Q: The target is a bacterial UPF0033 domain-containing protein, with this sequence: MDRPAAPKTHEIDITGEVCPMTFVRTKLLIERAHSGDLVAVRLKGTEPLKNVPRSARALGHHVLSLERESGEGEFGVHRLVIQKA

The starting nanobody is: QVQLVESGGGLVQAGGSLRLSCAASGFISSILRMNWFRRAPGKEREFVAAIHIVVGSTFYTDSVQGRFTISRDHAKNTVSLQMNSLRPEDTAVYYCAATTLEGIKFKDYWGQGTRVTVSA

Computed backbone of the complex, before any changes:
């Protein structure tokens, strides 16, 4: 719900996870966050790169960026930034 | 590296208005959120207002809701805090802060502060 305190930031690395734990862990972190908080997710792989941002948008959150880390292939490590709605 | 410079502080009578400005320089493309905090004498620094750069959403602490307005100037990389209906309780040093994403880590950068004194 709404809160009076400053918006916070949260970080999670799911590059060591496989589906469905990639989305489950991200979703649980977002659920504990408050409206306006920023969440940075480090992730890789065909399924997480497609499904995690899509699922965040489906839940109504804002995907601010999805950027590939330097030296990574197309499905390598990326950084996803979400703002909780 | 992000550098922040606040301006616009001063002395004002209760019921008056002030407009604070915060100019950002350096690695400003990394800034995701601009914030105002304040520290009253003898108290801990408290959150006042924030604006998210990408989506433009704004947030305020309850005690300033409806009286203060945070806004940004896209062209000048500046953020302003319009403070109306000022009260003696608003007396504090006001700090601008920028929240950045550098790699996977969020970092905060702080200005030096600008003093606001509201006299009865």
């Amino acid at each position: 719900m709404d809160r009076p305190a400053a918006p916070k930031t949260h970080e999670i690395d799911i590059t060591g996870e496989v589906c469905p734990m990639t989305f489950v862990r991200t979703k649980l972190l977002i659920e504990r966050a408050h409206s306006g908080d920023l969440v940075a997710v480090r992730l890789k792989g065909t399924e997480p790169l497609k499904n995690v941002p899509r699922s965040a948008r489906a839940l109504g959150h804002h995907v601010l960026s999805l950027e590939r880390e330097s030296g990574e292939g197309e499905f390598g490590v990326h950084r996803l930034v979400i703002q909780k709605a | 590296q992000v550098q922040l410079v606040e301006s616009g502080g001063g002395l004002v009578q209760a019921g008056g208005s002030l407009r604070l400005s915060c100019a950002a320089s350096g690695f400003i493309s990394s800034i995701l959120r601009m914030n105002w905090f304040r520290r009253a004498p003898g108290k801990e620094r408290e959150f006042v207002a924030a604006i998210h750069i990408v989506v433009g959403s704004t947030f305020y602490t309850d005690s300033v809701q409806g009286r203060f307005t945070i806004s940004r100037d896209h062209a000048k990389n500046t953020v302003s805090l319009q403070m109306n209906s000022l009260r003696p309780e608003d007396t504090a040093v006001y700090y601008c802060a920028a929240t950045t994403l550098e790699g996977i880590k969020f970092k905060d950068y702080w200005g030096q502060g600008t003093r606001v004194t509201v006299s009865a």

A: Every structure and outcome here is a computed prediction, and none has been measured.

Q: With each chain numbered sequentially, the first design makes T99A in the binder's CDR3. The threonine only grazes target T9. Does it matter?

A: It seems to, because the modelled interaction gets weaker. The variant has no reliable pose, so contacts cannot explain the loss. The starting design remains the parent, the best so far and the base for the next substitution.

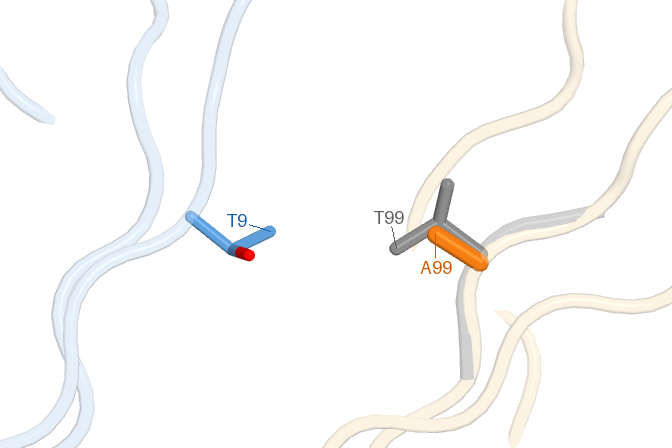
T99A laid onto the parent's pose near target T9, with the old side chain gray, the new one orange and target residues blue. Throughout, dashed lines are the polar contacts of just the one model drawn; some don't hold up in repeat predictions, and the text doesn't count them.

Q: What about K105N, where the CDR3 lysine lightly brushes target E11?

A: That design is predicted to bind more weakly and cannot be placed with confidence. Lysine's positive charge may complement E11 even with little direct contact.

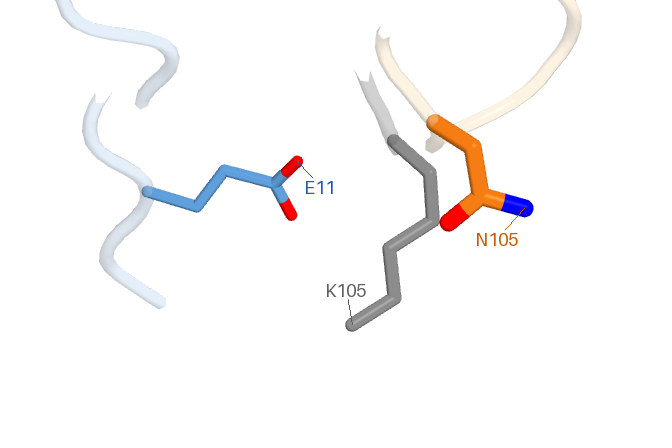
K105N beside target E11.

Q: T99R puts arginine in place of the threonine that grazes target T9. What happens?

A: It is predicted to weaken binding greatly. No dependable pose emerges, so it is only an inference that a long, charged side chain fits badly here.

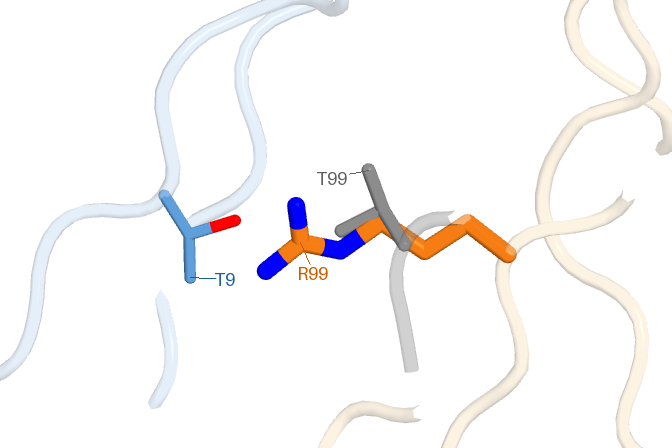
T99R beside target T9.

Q: In CDR3, F106 lies against target T9, E11, L38, V39 and A40, and its backbone hydrogen-bonds to E11. How does F106W fare?

A: Predicted binding is about the same, so phenylalanine stays. Tryptophan keeps T9, L38 and A40, loses E11 and V39, and hydrogen-bonds to the backbone of target H10. The gain may offset the losses.

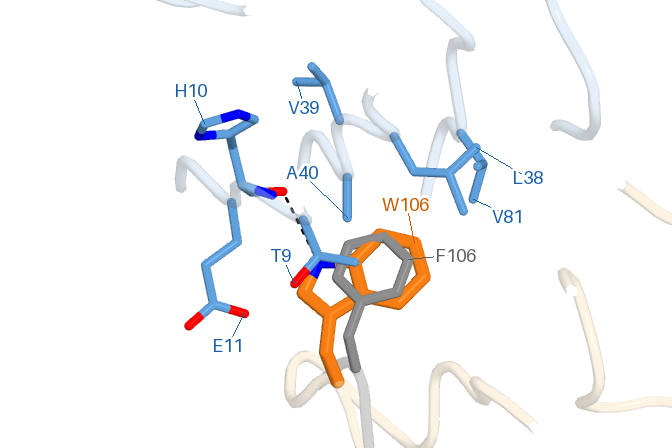
F106W among target T9, H10, E11, L38, V39 and A40.

Q: And F106L, at that same patch of target strands?

A: The modelled interaction gets much weaker, with no trustworthy pose to inspect. Leucine is hydrophobic too, so the patch probably needs the broad, flat surface that both aromatic residues supply.

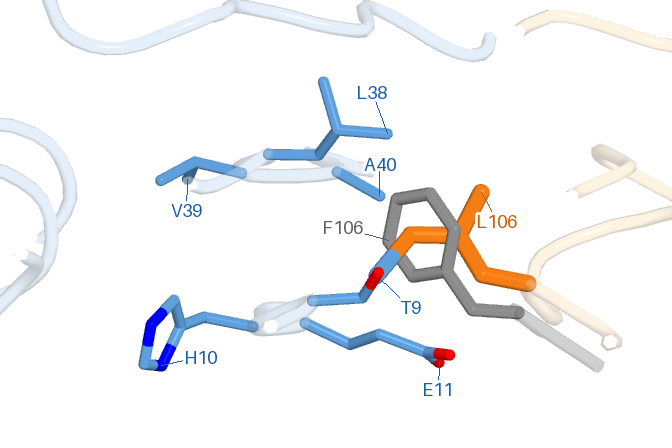
F106L with target T9, H10, E11, L38, V39 and A40.

Q: Nearby in CDR3, I104 touches target A40 and R42. What does I104F do?

A: This design is predicted to bind more tightly and becomes the parent. The ring keeps both contacts and adds target E11, I12, D13, V41 and R79. It likely helps by spanning neighboring strands, where even charged side chains offer nonpolar stems to rest against.

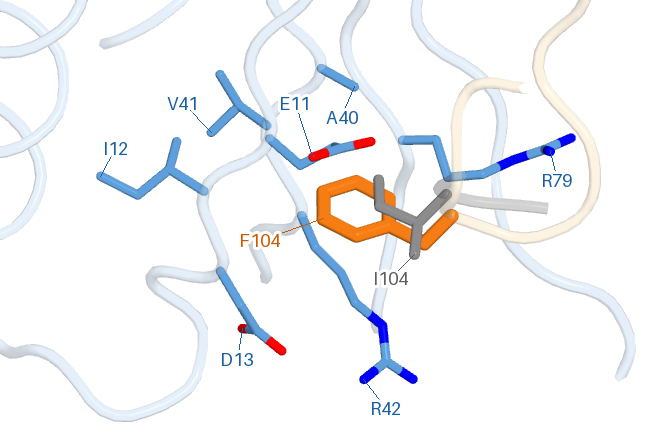
I104F with target E11, I12, D13, A40, V41, R42 and R79.

Q: F104L exchanges that strand-spanning ring for leucine. What follows?

A: The substitution is predicted to weaken binding, and F104 stays. Leucine reaches only target R42. Like isoleucine, it appears too small to cover this surface.

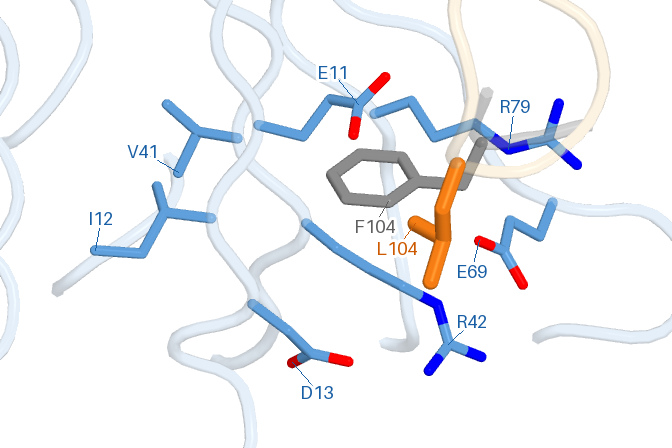
F104L near target E11, I12, D13, V41, R42 and R79.

Q: In CDR2, H52 sits against target G36, L38 and Q83, hydrogen-bonding to Q83 and the G36 backbone. What about H52F?

A: The modelled interaction gets weaker. Phenylalanine touches the same residues but makes neither hydrogen bond, which suggests that filling the space is not enough beside these polar groups.

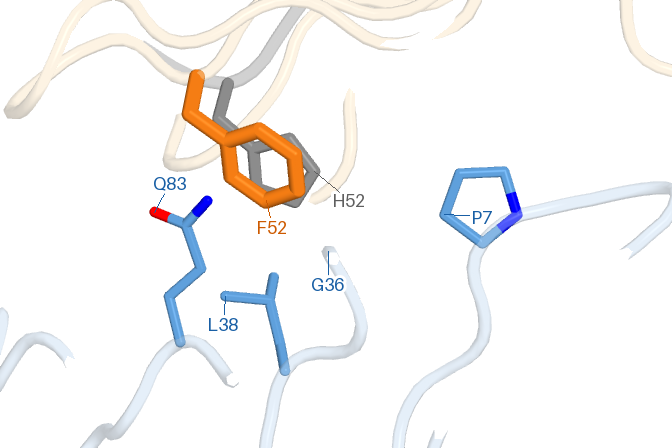
H52F with target P7, G36, L38 and Q83.

Q: E102R reverses a charge in CDR3, where the glutamate has no lasting contact with the target. Does anything change?

A: Predicted binding hardly moves, and the parent keeps E102. Arginine only skims target R79, so the position is probably too peripheral for its charge to matter.

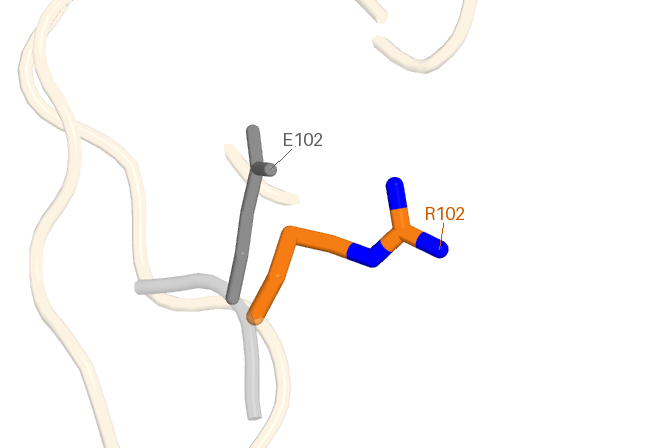
E102R, with no target residue close enough to draw.

Q: H52N replaces the histidine that contacts target G36, L38 and Q83 with asparagine. How does it do?

A: It is predicted to strengthen binding, and joins F104 in the parent. Asparagine still touches and hydrogen-bonds to Q83. Binder R33 takes over the G36 backbone bond and the L38 contact, while binder F59 gains Q83. A smaller polar residue may give its neighbors room to settle against the target.

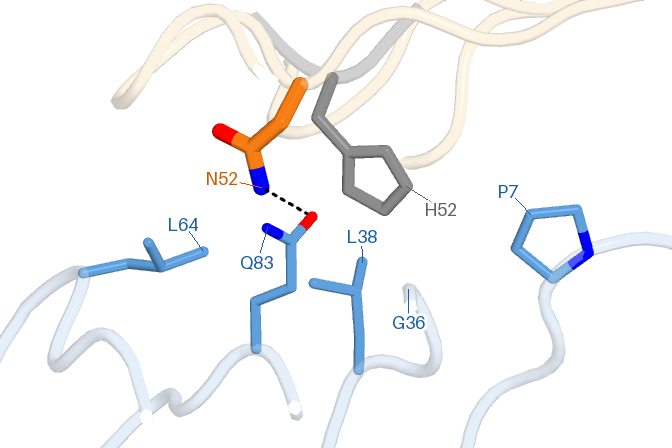
H52N among target P7, G36, L38, L64 and Q83.

Q: In this parent, binder T99 grazes target T9 and L38. What comes of T99M?

A: The design is predicted to bind more weakly. Methionine rests on T9, but binder L32 shifts from target L38 to V81, and binder F106 loses target V39 and its backbone bond to E11. Extra bulk may disturb these neighbors. Since alanine also does worse, threonine's particular size and shape seem to matter.

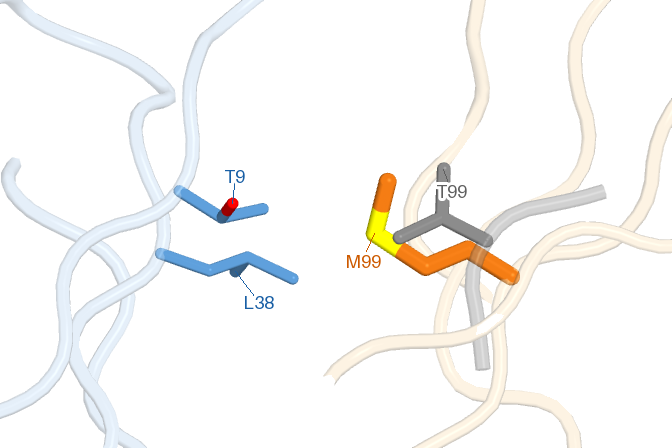
T99M beside target T9 and L38.

Q: V55 in CDR2 leans on target H62 and L64. What if V55T gives it a hydroxyl?

A: The modelled interaction holds steady, so valine stays. Threonine keeps H62, drops L64 and hydrogen-bonds to target Q83, while binder F59 loses Q83. It looks like an even trade.

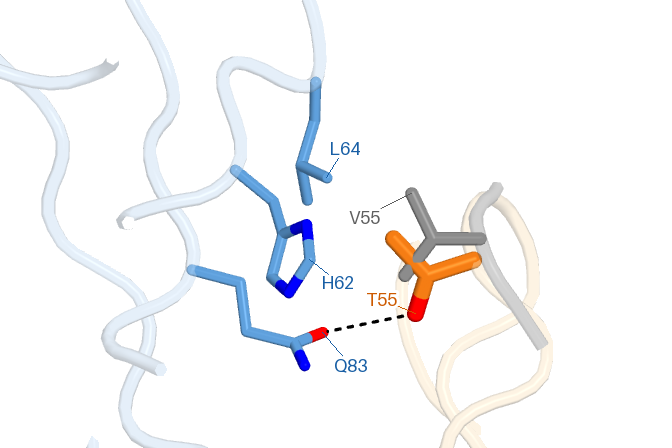
V55T with target H62, L64 and Q83.

Q: N52Y puts tyrosine where the binder's asparagine touches and bonds to target Q83. What is the result?

A: This one is predicted to bind far more weakly. Tyrosine contacts target L38 and Q83 and bonds to the G36 backbone, but the Q83 hydrogen bond is gone. Binder R33 loses G36 and L38, and framework F37 loses target A6. All three rings tried here trail asparagine, plausibly because they occupy space that R33 could use.

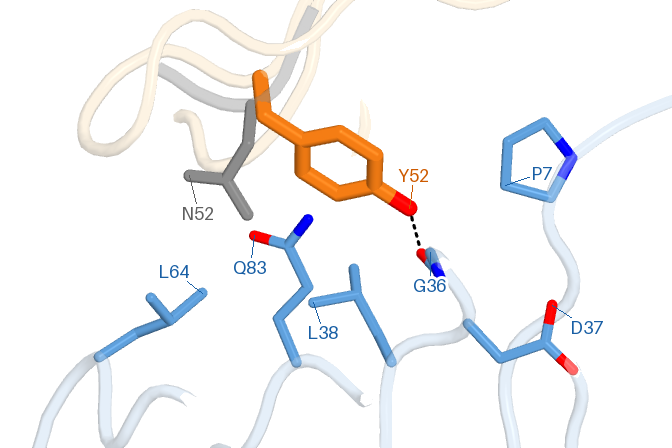
N52Y among target P7, G36, D37, L38, L64 and Q83.

Q: F59 in CDR2 covers target P7, S35, G36 and Q83. How does F59L compare?

A: It comes out about level in predicted binding and is not carried forward. Leucine keeps only P7, so the ring's other contacts probably contribute little.

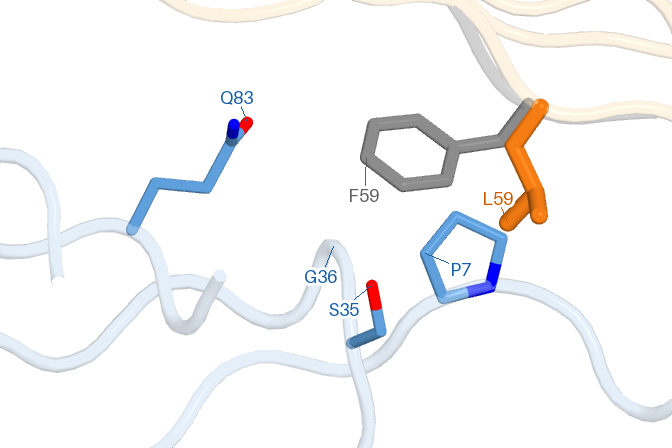
F59L with target P7, S35, G36 and Q83.

Q: V54F enlarges a CDR2 residue resting on target L64. What does that do?

A: The modelled interaction is about as strong as before, and valine stays. The ring only brushes L64. Binder N52 takes the target G36 bond from R33, binder V55 replaces F59 against target Q83, and binder F37 leaves target A6. This reshuffling apparently brings no net benefit.

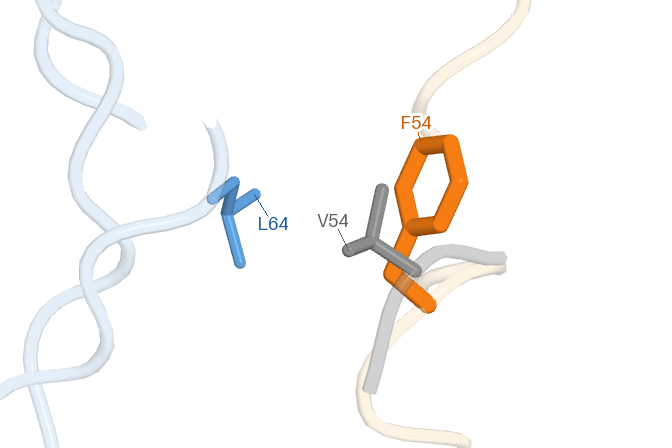
V54F beside target L64.

Q: S57, also in CDR2, hydrogen-bonds to target Q83. What about S57T?

A: There is no appreciable predicted change, so serine remains. Threonine makes the same bond, suggesting that the shared hydroxyl does the work and the added methyl is tolerated.

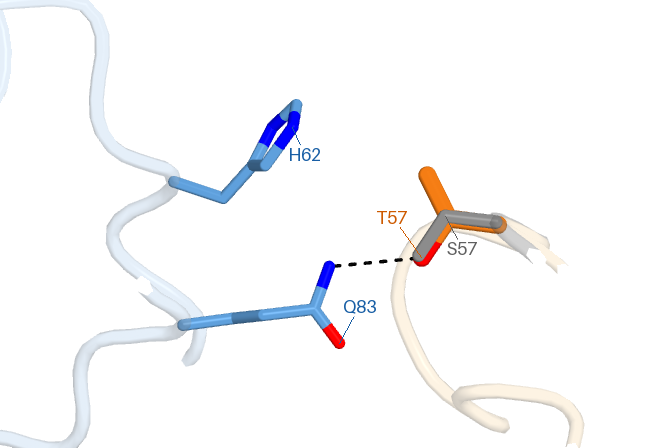
S57T with target H62 and Q83.

Q: I28V shortens a CDR1 residue that makes no consistent target contact. Is there an effect?

A: Predicted binding is essentially unchanged, and the parent keeps I28. Valine also stays clear of the target, which likely explains why.

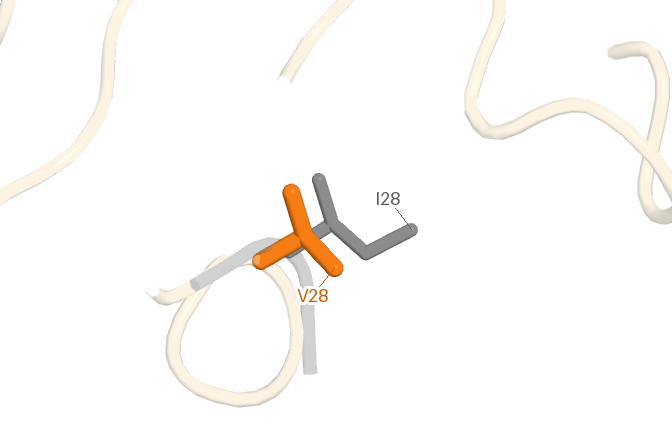
I28V, with no target residue near enough to show.

Q: F59R puts a charged side chain in place of the ring against target P7, S35, G36 and Q83. How does it fare?

A: The modelled interaction gets stronger, and R59 enters the parent. Arginine lies against target R3 and P7 and hydrogen-bonds to the backbones of P4, A5 and S35. Its long reach and multiple donors suit exposed loop carbonyls. Those bonds presumably outweigh both the nearby positive charge of R3 and binder F104's lost contact with target R79.

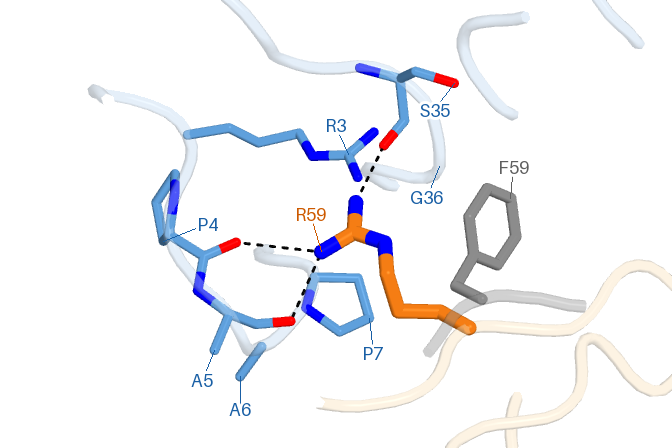
F59R with target R3, P4, A5, A6, P7, S35 and G36.

Q: Binder F104 now touches target E11, I12, D13, A40, V41 and R42. What happens with F104W?

A: The two are predicted to bind about equally, so phenylalanine stays. Tryptophan trades A40 and V41 for target R79. Binder K105 gains target E11 and binder F106 gains V81, while binder L101 loses A40. Either aromatic side chain seems broad enough for this surface.

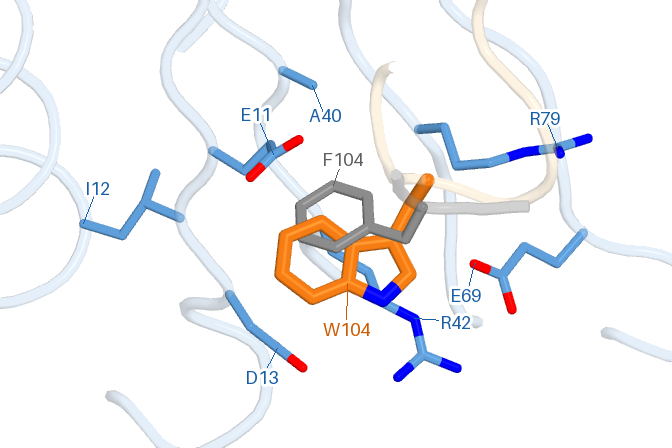
F104W near target E11, I12, D13, A40, R42 and R79.

Q: Which design is best overall?

A: The one carrying H52N, F59R and I104F. It is predicted to bind far more tightly than the start, with moderate confidence in the modelled interface. Its sequence is: QVQLVESGGGLVQAGGSLRLSCAASGFISSILRMNWFRRAPGKEREFVAAINIVVGSTRYTDSVQGRFTISRDHAKNTVSLQMNSLRPEDTAVYYCAATTLEGFKFKDYWGQGTRVTVSA

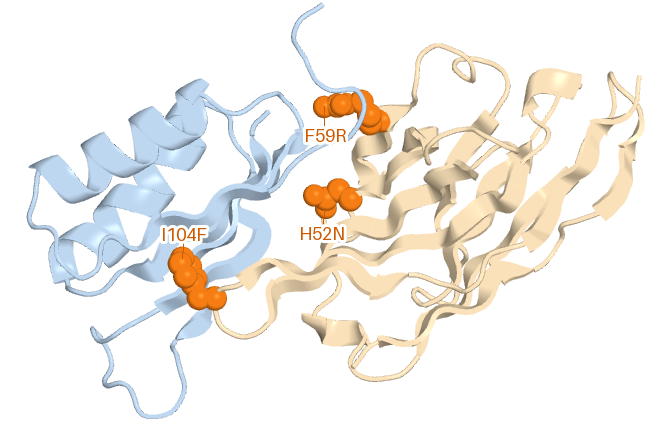
The whole final complex, with the target pale blue, the binder pale orange and the side chains from H52N, F59R and I104F as orange spheres.

Q: What does this target want from a binder?

A: The predictions favor aromatic residues at CDR3 positions 104 and 106, covering the target strands from T9 to D13 and L38 to R42. Phenylalanine or tryptophan serves at either. In CDR2 they favor a small polar asparagine at 52, which bonds to target Q83 and appears to leave room for binder R33. Serine or threonine at 57 also bonds to Q83, and arginine at 59 engages the backbone of the target's loops.

They disfavor leucine at 104 or 106, rings at 52, and asparagine in place of binder K105. Binder T99 is worth keeping despite its faint contact, since alanine, methionine and arginine all weaken predicted binding. Binder positions 28, 54, 55 and 102 tolerate the one substitution tried at each, without a predicted gain.